Single-residue edits to a nanobody designed against DegU

The target was DegU, a bacterial transcriptional regulatory protein. The site on it consisted mainly of helical surfaces and adjoining loops, several of which contain glycines. All effects on binding were predicted by evaluating computer-generated complexes, so neither the structures nor the outcomes were measured.

Target sequence: MRVVIAEDQVLLREGLARLFVDGGHEVVAAVGDADHLLATVGGHRPDLVVVDIRMPPSFTDEGARAAREIKQVHPEVGVLVLSQHIETTHAVELVTLGGFGYLLKDRVLDVGEFLGAAQRVAAGGSALDPQVVAQLVSPAGGQGPLAELSEREREVLKLMAEGLTNTGIAKRLYLSERTVEAHVRHVLMKLRLPEGEDGHRRVLAVLAHLRETPVQ

Starting nanobody: EVQLLESGGGEVQPGGSLRLSCAASGFTVSSSTMSWYRQAPGKQREWVSTITPSGTLGYAESVKGRFTISRDNAKNTLYLQMSSLRAEDTAVYYCAKISVTYYGPLGGRRKEIYWGQGTLVTVKP

Modelled complex:
Amino acid sequence: MRVVIAEDQVLLREGLARLFVDGGHEVVAAVGDADHLLATVGGHRPDLVVVDIRMPPSFTDEGARAAREIKQVHPEVGVLVLSQHIETTHAVELVTLGGFGYLLKDRVLDVGEFLGAAQRVAAGGSALDPQVVAQLVSPAGGQGPLAELSEREREVLKLMAEGLTNTGIAKRLYLSERTVEAHVRHVLMKLRLPEGEDGHRRVLAVLAHLRETPVQ
Amino acid sequence: EVQLLESGGGEVQPGGSLRLSCAASGFTVSSSTMSWYRQAPGKQREWVSTITPSGTLGYAESVKGRFTISRDNAKNTLYLQMSSLRAEDTAVYYCAKISVTYYGPLGGRRKEIYWGQGTLVTVKP
């Protein structure tokens, strides 16, 4: 795949470029700031942009804002945000756009998982660091959407987060598939998730579940 | 039925200005991602500019500061205001509606682009 890297730290930028090249990919541009990144992406038309959340000129949320602009203007381009710390309130909105990933920089140390996540995002999928999800959906930030779920709906959500299909959930809970489908629909509605494909809505439901459940 | 009809092309002196129009039917311009592309003789079609439903703007580096994309929701029309025109801006300009569908967290997307017929812009030597 063809990759654009936006990272202000020279060693990390060069290291990321090396990881992609060694993985059989092409780095078509590597830049140190968020200025002109949108135009760089338009000019190169990459499959993936890897962007640091904090970059010049302000070192605040420039990468997150750039990621949003890229997803809006070039919706076919995958965007993978890397963060040193868990700092953004907009990760849930960006996930709903599709072709989006948010990983901690330490994830790069597992090259196989990192490149796998990058390839999934480039193909229009999602990649979310569990630690990032847990921080972003912290109950301290407001009303928890999981509070509105019934006990049965929480059971269904838990099994969705474990990766069970509606058929598997039906078997586990001794319910019909139609009943499970209704519960899944109600769970997604109660979480007030954006309208979209069923796949994106299931991802958002898993994110909300991770908010209320400690990661093992 | 999606239809796009460009107009406003023509010949212009270097440094001159033109405004291109794209009348749209079969969909609402303000709720779609709309773009301008151009194709010079013997070259591939290239991205020029985009405006999104939220009003986010994007420009190719070669036109940034010289071209302005806009829309008129009442007329359901997309515009490209071009100024400081140069010989390398000579091309057929295409209006485009871009639609992208994502199929889930494991991947997969579909991109559909609806094109107009194009309008020729010639910048005289």

Residues were numbered sequentially along each chain, not by an antibody scheme. In the starting model, the binder's framework Trp47 lay against target Gly42 and His74, while Thr50, Thr52 and Thr56 of CDR2 covered target Gln72 and Val73. CDR3 spanned target Lys71, Pro75 and Glu76 and the segment from Ala123 to Ser126. Each candidate carried one edit and was compared with the reference, the best design up to that point.

Tyr103Asn, in CDR3, made predicted binding much weaker. The tyrosine had no consistent contact with DegU, yet the asparagine candidate could not be placed reliably on the target. The contacts did not explain the loss, although the ring may have supported the shape of the loop.

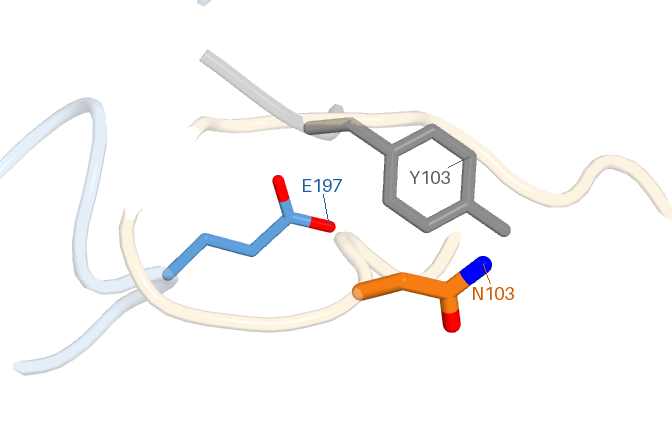
Tyr103Asn overlaid on the reference pose near target Glu197, with the old side chain in gray, the new one in orange and the target in blue. Only one of the repeated predictions is pictured each time, with dashes for its possible hydrogen bonds; the description keeps to bonds found in a majority of the models.

The neighboring edit Gly104Arg also underperformed severely in silico. Glycine had only grazed target Gly124 and Gly125, and with arginine no dependable binding mode emerged. The loop may need either the small size or the backbone freedom of glycine here.

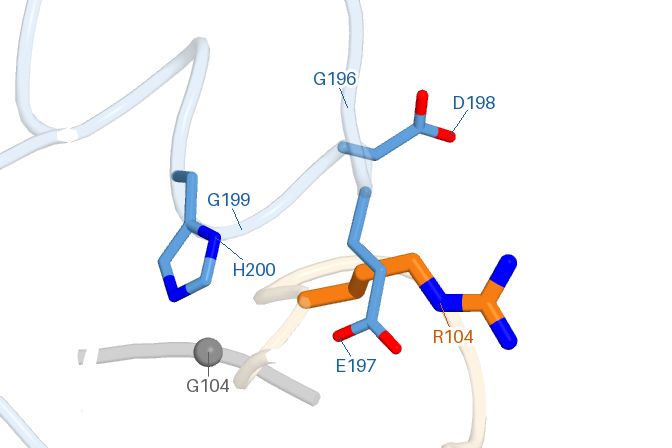
Gly104Arg overlaid on the reference pose, with target residues Gly196 to His200.

With Ser54Asp, in CDR2, predicted binding improved. Serine had scarcely reached target Gln72, whereas aspartate formed a hydrogen bond to it, and binder Tyr102 gained a contact with target Gly99. A carboxylate is a good acceptor for a glutamine amide, which plausibly accounted for the gain. This candidate became the reference.

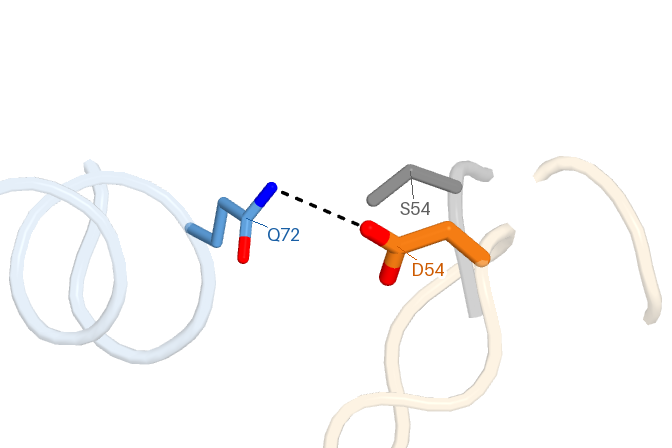
Ser54Asp beside target Gln72.

Leu106Ala, in CDR3, left predicted binding essentially unchanged. Leucine had rested against target Gly163, while alanine only brushed target Arg120 and Gly125, and binder Pro105 picked up a contact with target His200. The leucine contact therefore seemed dispensable or readily offset. The edit was not kept.

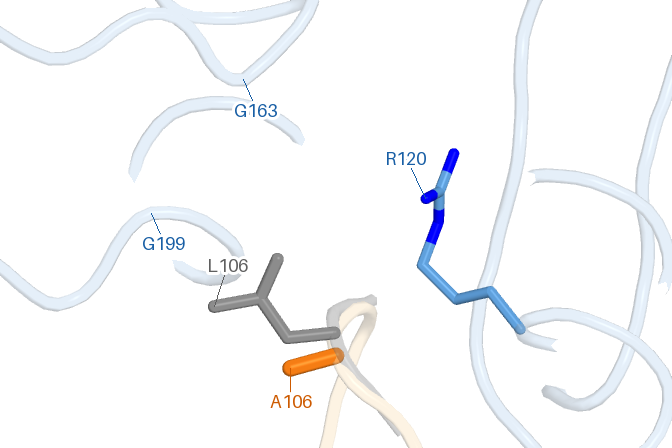
Leu106Ala with target Arg120, Gly163 and Gly199.

The modelled interface deteriorated sharply with Pro105Ile. This CDR3 proline had made a main-chain hydrogen bond with the backbone of target Ser126 and had packed against target Val203, but the isoleucine candidate had no well-defined placement. Since isoleucine is also hydrophobic, the loss suggested that proline's ring mattered by holding the backbone in position for that bond.

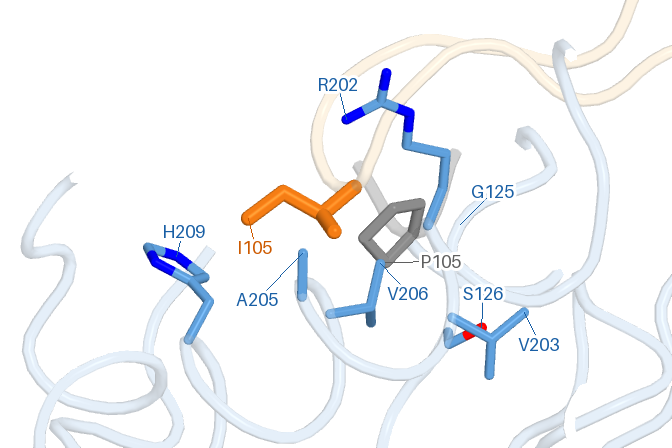
Pro105Ile among target residues including Gly125, Ser126, Val203 and Val206.

Arg109Lys, also in CDR3, gave stronger predicted binding. Both residues formed hydrogen bonds to the backbone of target Glu76 and Ala122, but arginine lay against Glu76, whereas lysine lay along target Ala123 and Gly124. The slimmer side chain probably fitted this loop better while still offering a positive charge to the backbone carbonyls. The edit joined Ser54Asp in the reference.

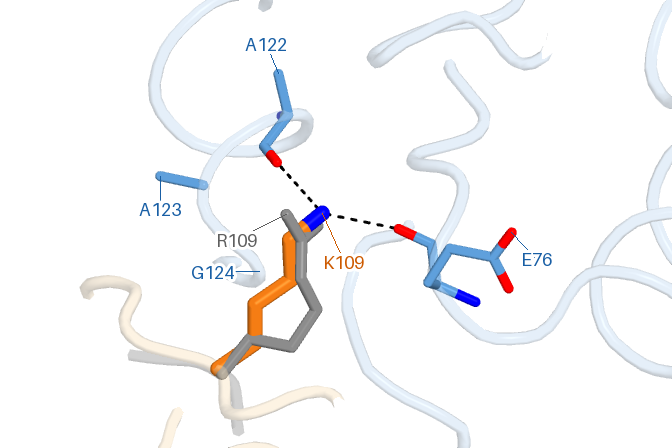
Arg109Lys with target Glu76, Ala122, Ala123 and Gly124.

Tyr59Phe, in CDR2, performed on a par with the reference in silico. Either ring made only marginal contact with target Ala39, so the hydroxyl appeared to contribute little. Tyrosine was retained.

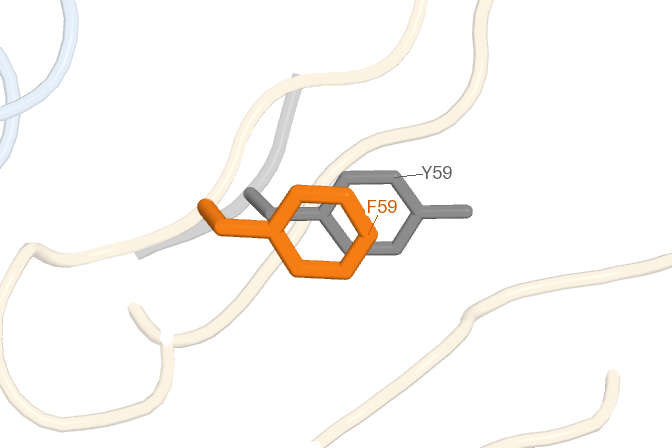
Tyr59Phe, with no target residue near enough to be drawn.

After the CDR3 edit Gly108Pro, predicted binding was greatly reduced. Glycine had shared a backbone hydrogen bond with target Ala123, and the proline candidate did not settle into a credible complex. Proline lacks an amide hydrogen and restricts backbone angles, and either property could have disrupted this pairing.

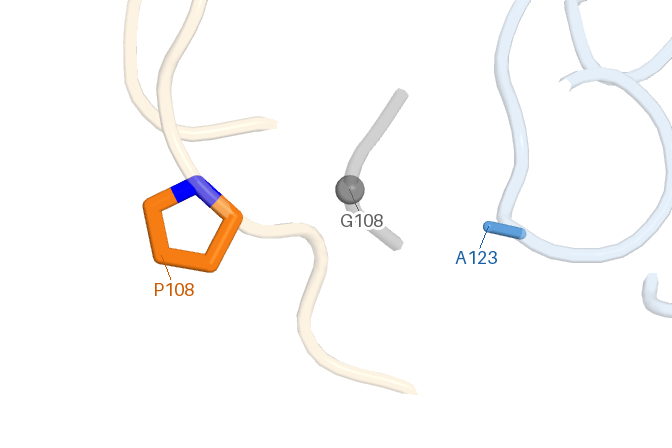
Gly108Pro overlaid on the reference pose beside target Ala123.

Tyr102Arg, in the same loop, underperformed the reference by a wide margin in silico. Tyrosine had formed hydrogen bonds to target Lys71 and the backbone of Pro75 while lying against target Gly98, Gly99 and Gly124. With arginine, the binder's position became uncertain. Glycines leave the backbone exposed for a flat ring to cover, and arginine probably filled this space poorly while bringing a positive charge close to Lys71.

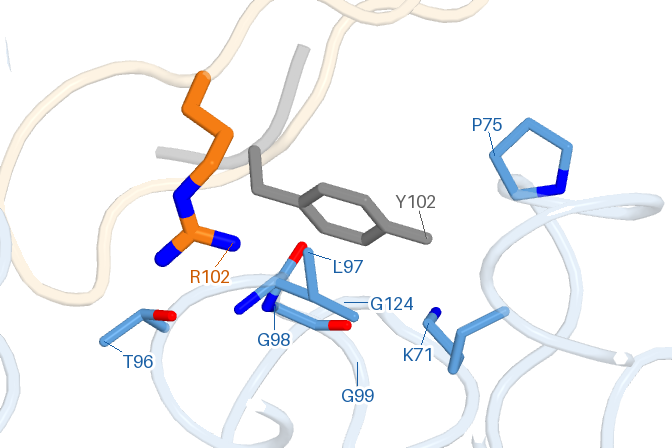
Tyr102Arg overlaid on the reference pose, with target residues including Lys71, Pro75, Gly98, Gly99 and Gly124.

Thr52Ser, in CDR2, improved the modelled interface. Threonine had contacted target Gln72 and Val73, and serine kept only Gln72. However, new contacts appeared between binder Thr33 and target Pro75, binder Trp47 and target Val73, and binder Thr56 and target Glu69. Removing a methyl group may have let the surrounding surface sit closer to the target helix, so that a contact lost at the edited residue was repaid elsewhere. The edit was carried forward in the new reference.

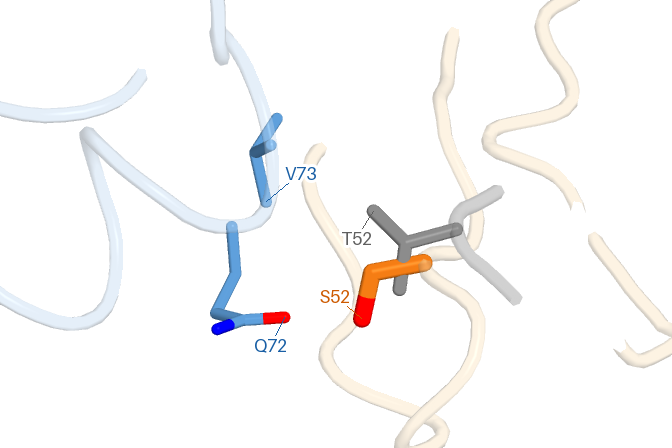
Thr52Ser with target Gln72 and Val73.

Predicted binding was far weaker with Thr50Leu, nearby in CDR2. Threonine had sat against target Val73, and no reliable complex was obtained with leucine. Although leucine is chemically a reasonable partner for valine, there was probably too little room for the larger side chain.

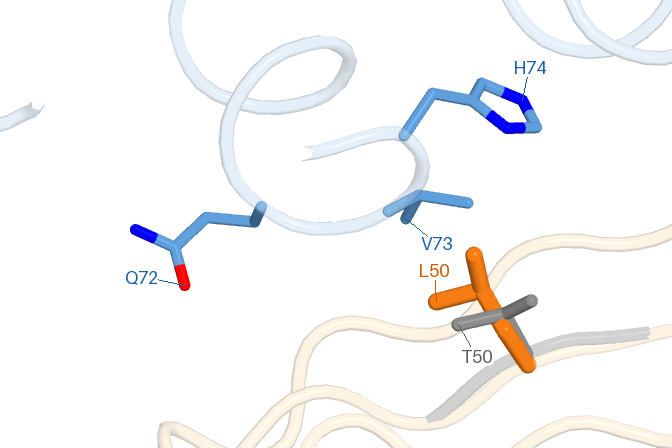
Thr50Leu overlaid on the reference pose, with target Gln72, Val73 and His74.

Ser52Asn caused a large deterioration of the modelled interface. Serine's packing against target Gln72 dwindled to a glancing contact, binder Thr56 lost its contact with target Glu69, and the salt bridge from binder Lys111 to target Glu76 disappeared. Together with the advantage of serine over threonine, this suggested a tight position where extra bulk can disturb contacts as far away as CDR3.

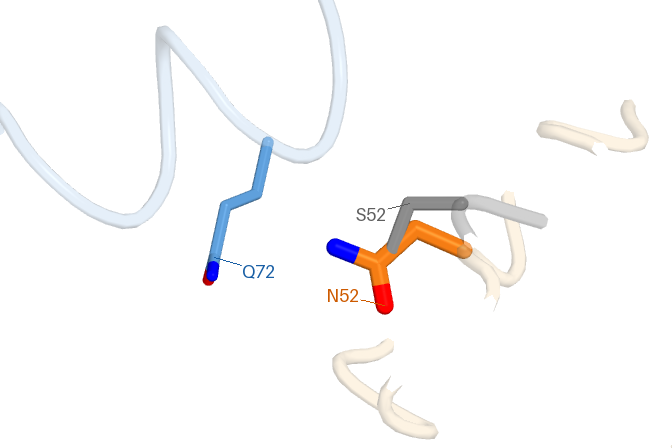
Ser52Asn beside target Gln72.

Leu57Asp, in CDR2, made no appreciable difference to predicted binding. Both side chains merely skimmed target Leu38 and Val73, consistent with a peripheral position that tolerated even a new charge. The reference kept leucine.

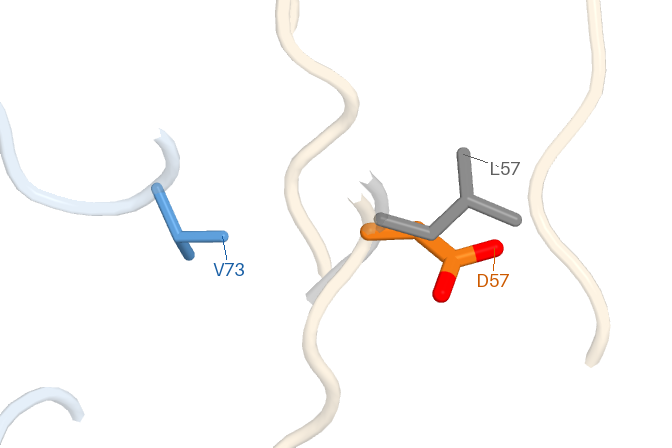
Leu57Asp beside target Val73.

With Leu106His, in CDR3, predicted binding stayed about level. In the current reference, leucine only lightly touched target Arg120 and Gly125, and histidine did the same. The imidazole evidently found no useful partner, and the edit was not adopted.

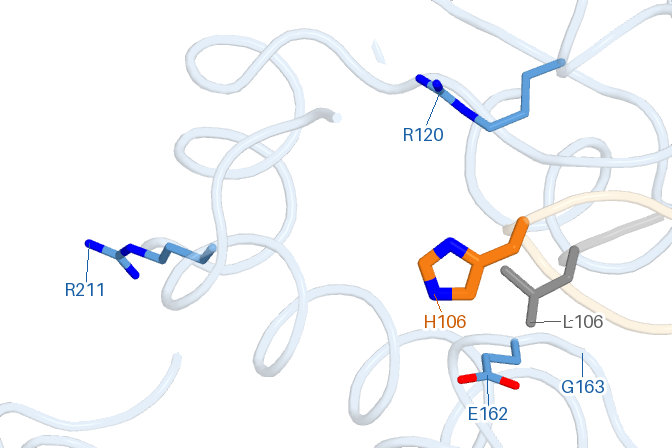
Leu106His with target Arg120, Glu162, Gly163 and Arg211.

Leu106Asn likewise roughly matched the reference in silico. Asparagine retained the faint contacts with target Arg120 and Gly125, although binder Lys109 no longer packed against target Ala123. The similar results for alanine, histidine and asparagine implied that this side chain mattered little, and leucine remained.

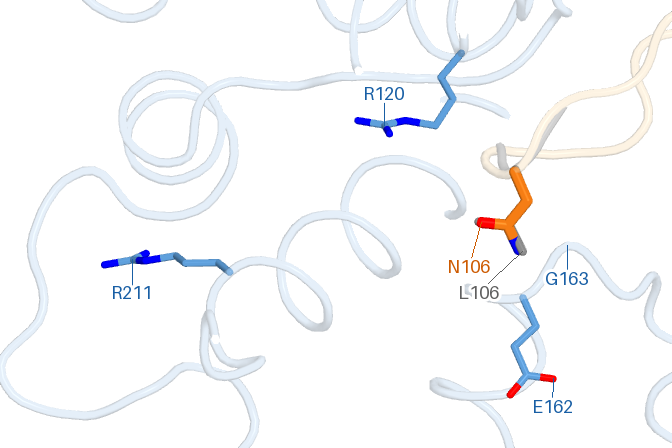
Leu106Asn with target Arg120, Glu162, Gly163 and Arg211.

The best design overall combined Thr52Ser, Ser54Asp and Arg109Lys. Its predicted binding was much stronger than that of the starting nanobody, and its interface was modelled with confidence. In this final model, binder Asp54 formed a salt bridge with target Arg68 and packed against Gln72, offering a second possible reason for the benefit of an acidic residue there. The binder's framework Glu61 also formed a hydrogen bond to target His36.

Final nanobody: EVQLLESGGGEVQPGGSLRLSCAASGFTVSSSTMSWYRQAPGKQREWVSTISPDGTLGYAESVKGRFTISRDNAKNTLYLQMSSLRAEDTAVYYCAKISVTYYGPLGGKRKEIYWGQGTLVTVKP

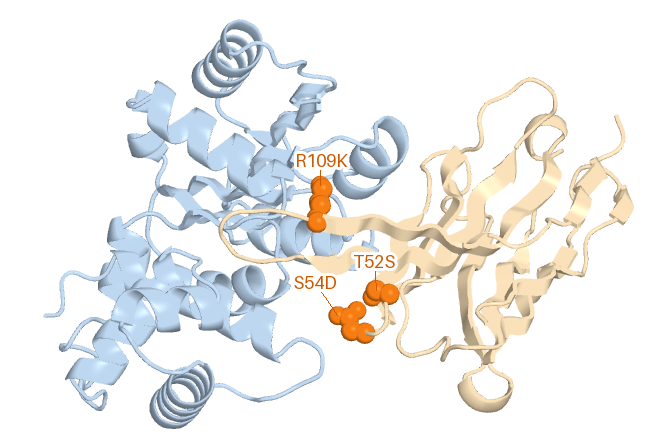
The final complex, with DegU in pale blue, the nanobody in pale orange and the side chains that differ from the start as orange spheres.

Taken together, the predictions favored a binder whose CDR3 complemented the exposed backbone of DegU's loops. This meant tyrosine at position 102 against the target's glycines, proline at 105 and glycine at 108 for backbone pairing with target Ser126 and Ala123, and lysine rather than arginine at 109. Binder Tyr103 and Gly104 appeared worth preserving despite little direct contact. Binder Trp47, Val100 and Lys111 also contributed contacts but were never varied.

Against the target helix bearing Arg68, Gln72 and Val73, the predictions favored compact polar residues in CDR2: threonine at 50, serine at 52 and aspartate at 54. Binder positions 57, 59 and 106 tolerated the replacements tried but offered no gain. The changes to avoid, as modelled, were added bulk at 50 or 52, loss of the aromatic side chains at 102 and 103, and replacement of the glycines and proline at 104, 105 and 108 that probably shape CDR3.